User: What chemical problem does this fibronectin type-III domain of human usherin pose for a nanobody?

Model: The site is mostly beta strand, mixing hydrophobic side chains with charged and polar ones. A binder has to cover the greasy patches while giving partners to the polar groups it buries. Structures and binding changes alike are computed here, with a model judging predicted interfaces, and nothing is measured.

User: The target sequence is: GLRNFIVEQKENGRALLLQWSEPMRTNGVIKTYNIFSDGFLEYSGLNRQFLFRRLDPFTLYTLTLEACTRAGCAHSAPQPLWTDEA

The starting nanobody is: QVQLVESGGGVVQPGRSLRLSCAASGSISDVKVMGWYRQAPGKQRELVASIIIVINRPNYADSVKGRFTISRDNSKNTMYLQMNSLKPEDTAVYYCYAVRYVEREGGYTEPITYWGQGTQVTVSS

Both chains are numbered sequentially, without an antibody scheme, and each round builds on the best design so far, the reference. Binder V54, in CDR2, rests against target K31 and T32. Would V54->A be a gain or a loss?

Model: A predicted gain, so it enters the reference. Alanine still touches T32, and its backbone now hydrogen-bonds to K31. The smaller side chain may let the loop settle closer.

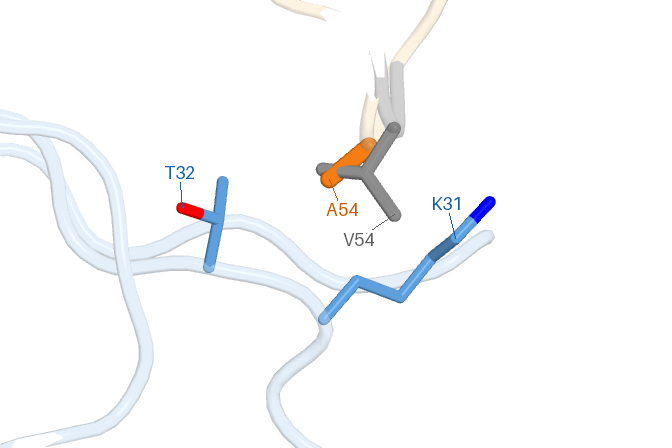
V54->A beside target K31 and T32, with the old side chain gray, the new one orange and target residues blue. The close-ups each come from a single predicted structure, whose polar contacts are dashed; the text follows the consensus of the predictions, so the two can differ.

User: Do R57->H and G107->S improve or worsen binding? R57 in CDR2 forms a salt bridge with target E66, and G107 in CDR3 grazes target Q49.

Model: They worsen predicted binding sharply, leaving no reliable pose. Histidine is shorter and mostly uncharged, and serine restricts a flexible backbone; either could be responsible.

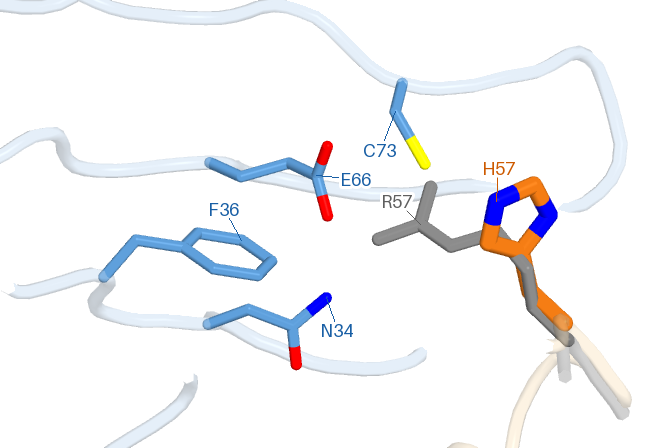
R57->H near target N34, F36, E66 and C73.

User: P111 in CDR3 lies against target F50. With P111->R, should we expect improvement?

Model: No meaningful change is expected, and proline stays. Arginine keeps the F50 contact and adds a salt bridge and backbone hydrogen bond to target E42, though these bring no clear benefit here.

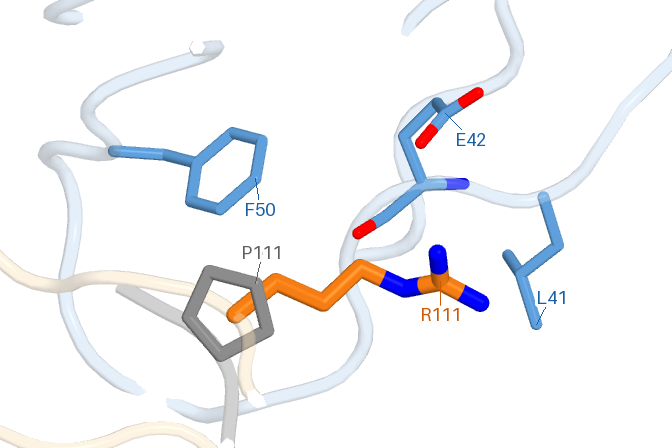
P111->R near target L41, E42 and F50.

User: Would skipping R104->Q and T109->D, both in CDR3, mean missing a better binder? R104 has no steady contact, while T109 touches target N47 and pairs its backbone with target Q49 and L51.

Model: Yes, predicted binding improves, and both are carried forward. D109 keeps the backbone pairing and hydrogen-bonds to target Y43 and N47, while Q104 stays free. The short carboxylate seems well placed, though the pair shares the credit.

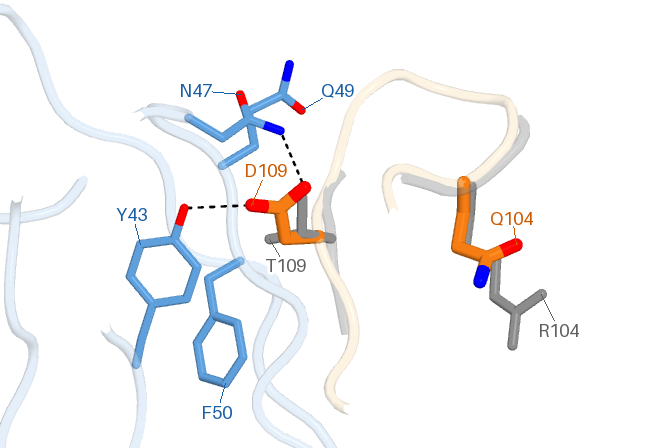
T109->D and R104->Q, with target Y43, N47, Q49 and F50.

User: What do D30->S, K32->N and D109->E do to the complex? In CDR1, D30 has no steady contact and K32 touches target S44; D109 holds the bonds just described.

Model: They weaken it greatly in the model. N32 hydrogen-bonds to the S44 backbone, but E109 loses the N47 bond and the pairing with Q49 and L51. Its extra carbon may push the loop out of register.

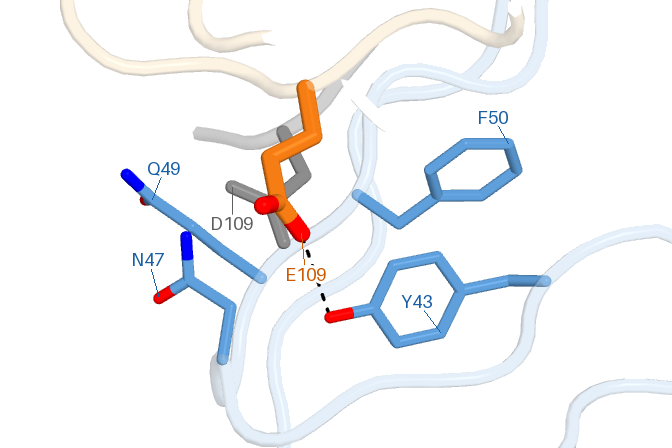
D109->E near target Y43, N47, Q49 and F50.

User: Evaluate I55->L with Y101->M. I55 in CDR2 touches target C68; Y101 in CDR3 lies on target Y43, S44 and F50 and hydrogen-bonds to the target E42 backbone.

Model: They are predicted to fall far below the reference, with no dependable pose. Methionine lacks tyrosine's ring and hydroxyl, a plausible cause, although leucine's different branching could contribute.

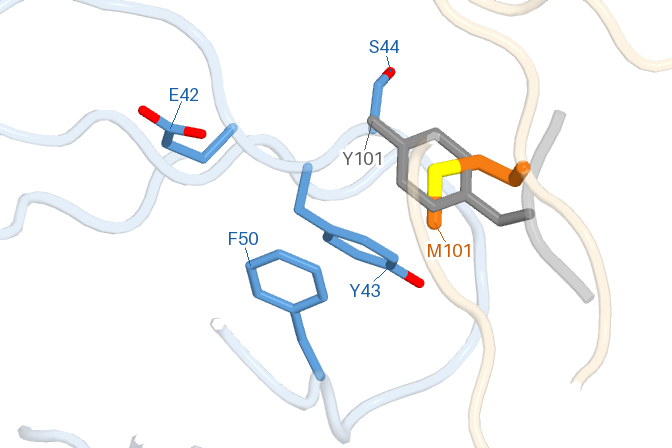
Y101->M near target E42, Y43, S44 and F50.

User: Are I52->D and D109->N a gain or a loss? I52 in CDR2 contacts target N34 and L41, and D109 bonds to target Y43 and N47.

Model: A large predicted loss, and the model cannot place the binder confidently. A charge against leucine is probably costly, and asparagine removes the charge at 109, but their effects cannot be separated.

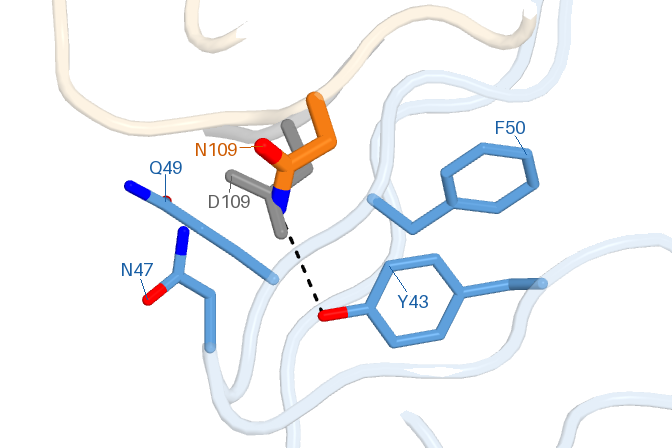
D109->N near target Y43, N47, Q49 and F50.

User: Do K32->E, Q104->R and D109->T improve or worsen binding? K32 touches target S44, Q104 is free, and D109 links to target Y43 and N47.

Model: They worsen it greatly, by prediction. E32 still touches S44, but T109 lacks aspartate's bonds to Y43 and N47. Undoing the earlier gain probably matters, and reversing the charge at 32 may add to the cost.

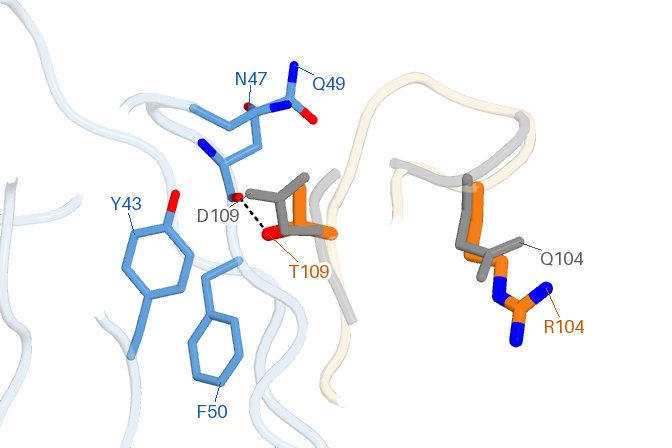
D109->T and Q104->R, with target Y43, N47, Q49 and F50.

User: Should we expect improvement from K32->N and M34->V in the binder's CDR1? K32 meets target S44, and M34 has no steady contact.

Model: No, expect essentially the same binding, so neither is kept. N32 adds a hydrogen bond to the S44 backbone, and V34 stays off the target. An exposed bond may merely replace one with water.

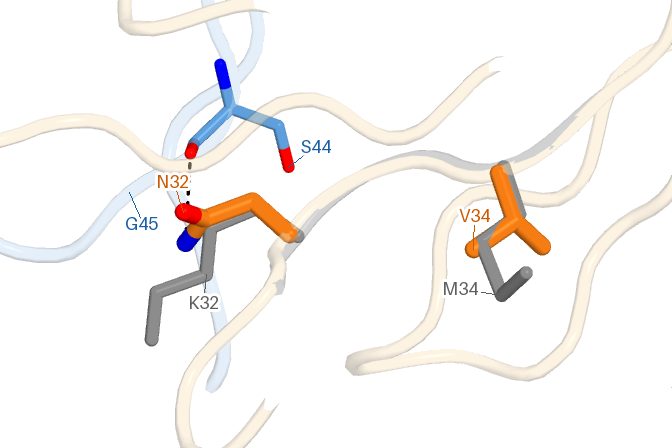
K32->N and M34->V, with target S44 and G45.

User: Would passing over V33->S and D109->T cost us a better binder? V33 in CDR1 leans on target L41, and D109 bonds to target Y43 and N47.

Model: No, predicted binding drops steeply. S33 hardly reaches L41, and T109 only brushes its neighbors. Hydrophobic cover and polar anchoring are lost together, and both may count.

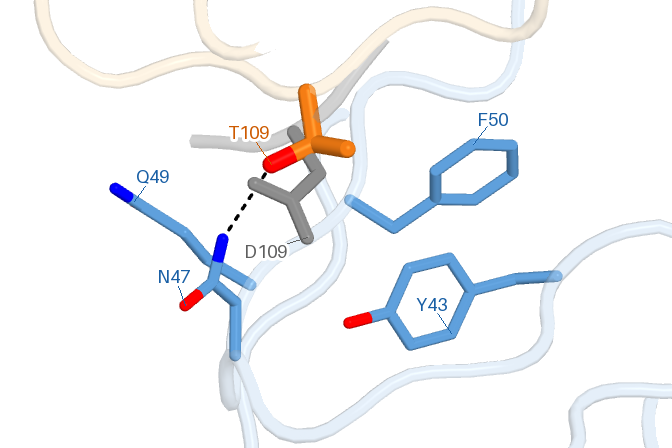
D109->T near target Y43, N47, Q49 and F50.

User: What do A54->N and G107->L do to the complex? A54 touches target T32, and the G107 backbone now hydrogen-bonds to target N47.

Model: They weaken it severely in the prediction, and no trustworthy pose emerges. Both enlarge small residues close to the target, so crowding is plausible at either.

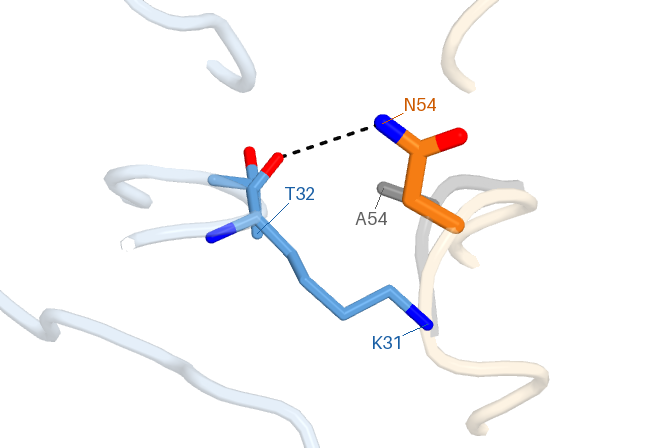
A54->N beside target K31 and T32.

User: Evaluate D30->S with T113->D, in CDR3. Neither residue contacts the target steadily.

Model: They probably match the reference, which stays unchanged. Neither new side chain engages the target. With D30->S and K32->N each tolerated in other company, D109->E looks the likeliest cause of their earlier joint loss.

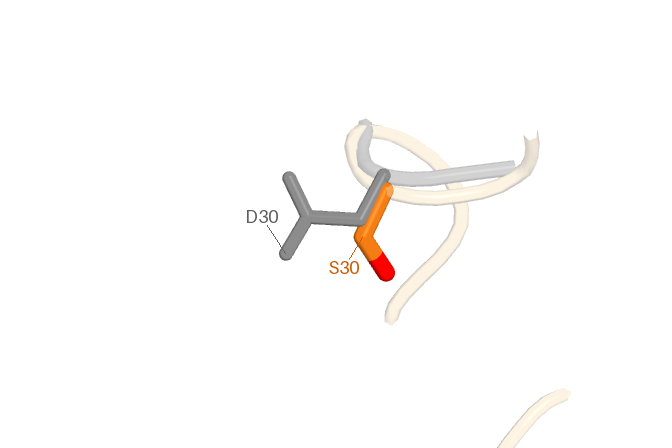
D30->S, with no target residue close enough to draw.

User: Is G107->H alone a gain or a loss, given glycine's backbone bond to target N47?

Model: A large predicted loss. That bond disappears, histidine only skims target Q49, and binder D109 loses its backbone pairing with target Q49 and L51. This single mutation suggests the loop needs glycine's small size or flexibility to align.

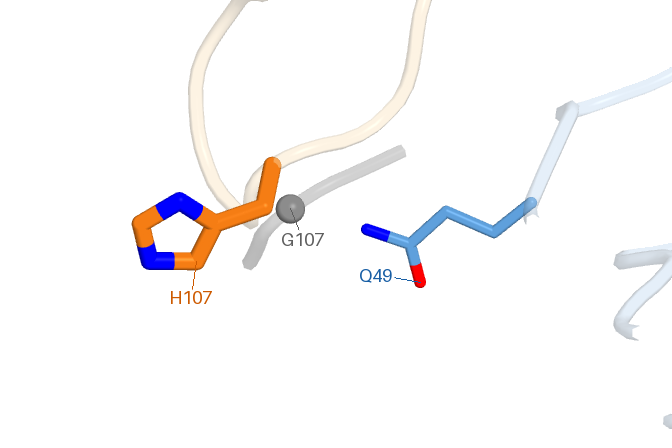
G107->H beside target Q49.

User: Do I52->V and G107->Y improve or worsen binding? I52 touches target N34 and L41, and G107 bonds to target N47.

Model: They worsen it markedly in the model. V52 makes only glancing contacts. Y107 lands on target L17, Q49 and L51, while binder Y108 loses L17 and Q49, so the new ring seems to displace its neighbor.

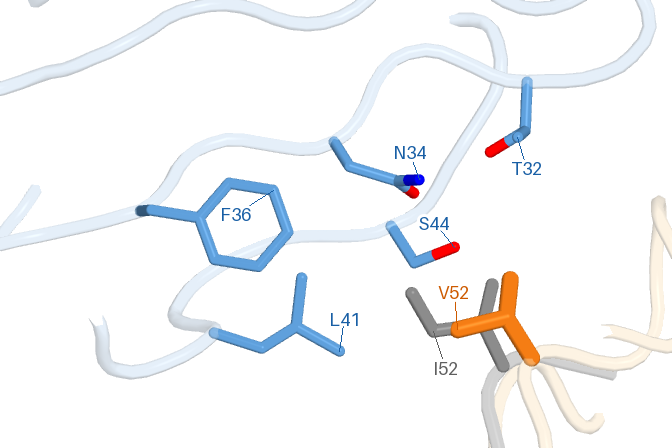
I52->V near target T32, N34, F36, L41 and S44.

User: Should we expect improvement from G107->L, D109->W and E110->M? G107 bonds to target N47, D109 to target Y43 and N47, and E110 in CDR3 touches target L51.

Model: No, expect a steep decline. The L107 backbone bonds to target Q49 instead, W109 lies on N47 and Q49, and M110 touches L51 and target R53. Hydrophobic bulk apparently cannot replace the polar fit.

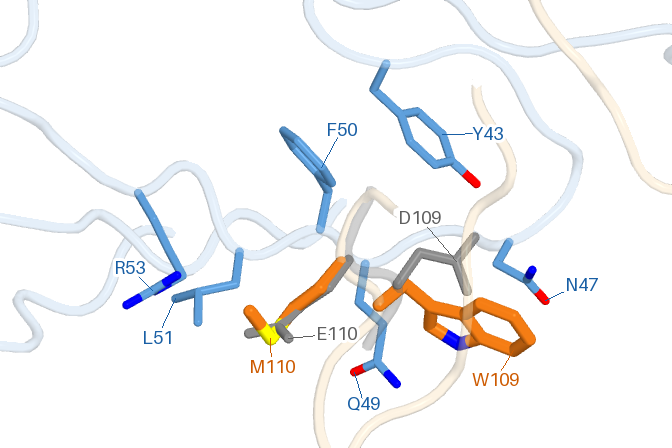
D109->W and E110->M, with target Y43, N47, Q49, F50, L51 and R53.

User: Would omitting A54->L, Y101->N and Y108->R mean missing a better binder? A54 touches target T32, Y101 covers target Y43, S44 and F50, and Y108 covers target L17, Q49, F50 and L51.

Model: No, predicted binding is far poorer, without a convincing pose. Removing both rings probably strips away important packing, and leucine may crowd position 54.

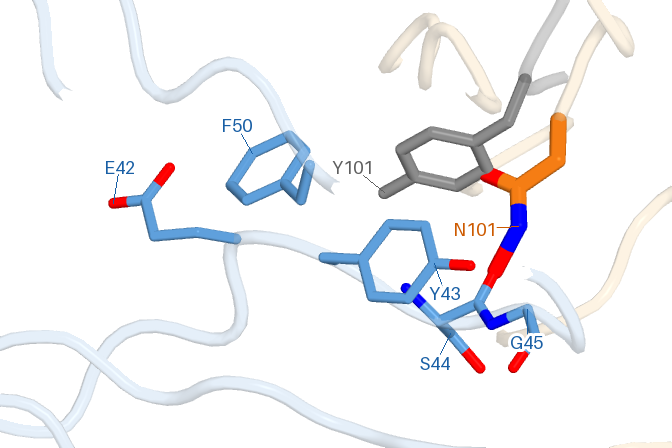
Y101->N near target E42, Y43, S44, G45 and F50.

User: What do E103->T, P111->R and I112->V, all in CDR3, do to the complex? E103 grazes target N47, P111 now only grazes target F50, and I112 has no steady contact.

Model: They strengthen it in the model, and all join the reference. R111 forms a salt bridge with target E42, and binder Y101 adds hydrogen bonds to the target Y43 and S44 backbone. T103 still only grazes N47, and V112 stays free. P111->R alone was neutral earlier, so the gain may depend on its companions or the changed background.

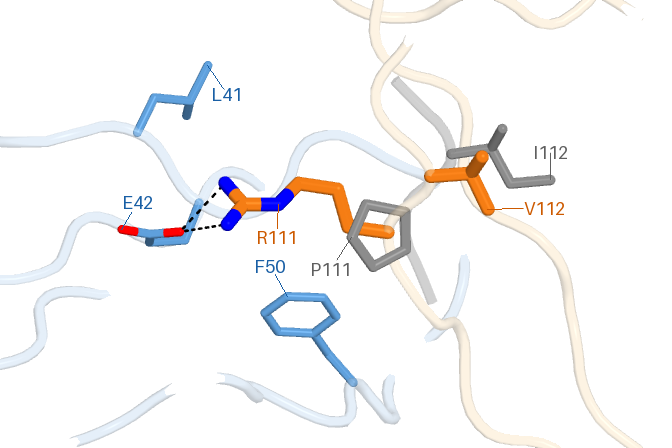
P111->R and I112->V, with target L41, E42 and F50.

User: Evaluate Y101->R, G106->S and D109->S. Y101 grips target E42 through S44 and F50, G106 in CDR3 brushes target Q49, and D109 bonds to target Y43 and N47.

Model: They probably underperform the reference by a wide margin, and no pose is credible. Two well-connected side chains go at once, which likely explains it, leaving the effect of G106->S unknown.

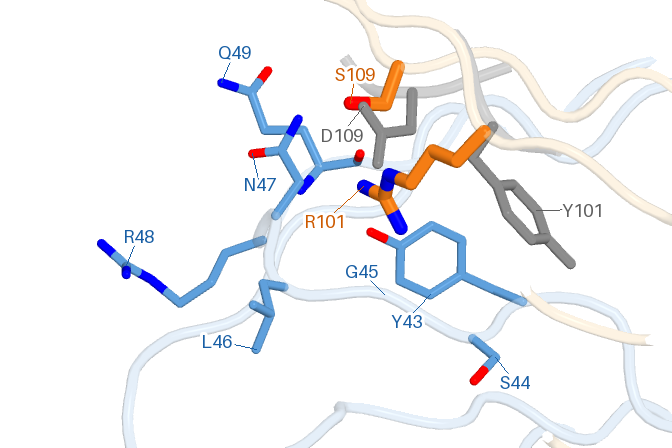
Y101->R and D109->S laid onto the earlier design's pose, near target Y43 through Q49.

User: Are K32->N, Q104->E and R111->K a gain or a loss? K32 touches target S44, Q104 is free, and R111 pairs with target E42.

Model: Neither, by prediction, so the reference stands. K111 keeps the salt bridge, suggesting either cation serves, and E104 stays free. N32 bonds to the S44 backbone, while binder Y101 loses its bond there and binder E110 loses a salt bridge with target R53.

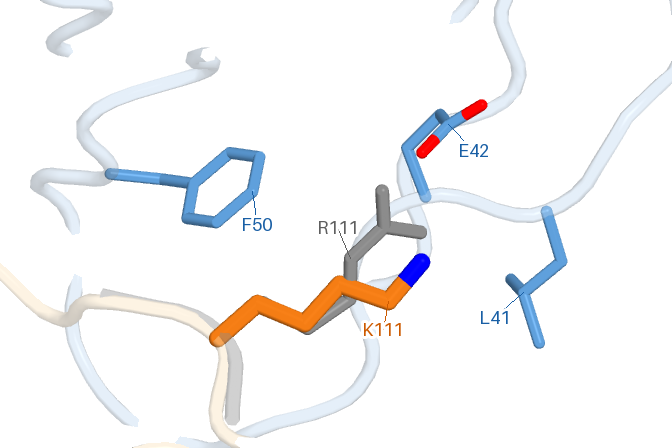
R111->K near target L41, E42 and F50.

User: Which design comes out best?

Model: The one carrying V54->A, E103->T, R104->Q, T109->D, P111->R and I112->V. It is predicted to bind far better than the start, with a confidently modelled interface.

Its sequence is: QVQLVESGGGVVQPGRSLRLSCAASGSISDVKVMGWYRQAPGKQRELVASIIIAINRPNYADSVKGRFTISRDNSKNTMYLQMNSLKPEDTAVYYCYAVRYVTQEGGYDERVTYWGQGTQVTVSS

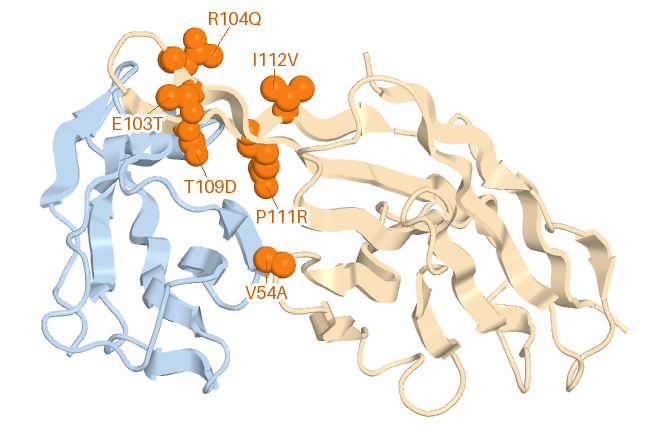
The final complex, with the target pale blue, the binder pale orange and side chains that differ from the start as orange spheres.

User: What does this target want from a binder?

Model: The predictions favor a CDR3 that pairs its backbone with target Q49 and L51, with glycine at 107 and aspartate at 109 to meet target N47 and Y43. They favor tyrosines at 101, over target E42 through S44 and F50, and at 108, over target L17 and L51. Around this core, the best model has hydrophobic V33 and I52 on target L41, I55 on target C68, and small A54 beside target T32. Binder R57, E110 and a cation at 111 complement target E66, R53 and E42.

The predictions argue against bulk at 54 or 107, replacing D109, losing the tyrosines, and putting polar residues against target L41. Only V54->A, G107->H and P111->R appear as single mutations, so the other preferences are inferred from combinations and modelled contacts.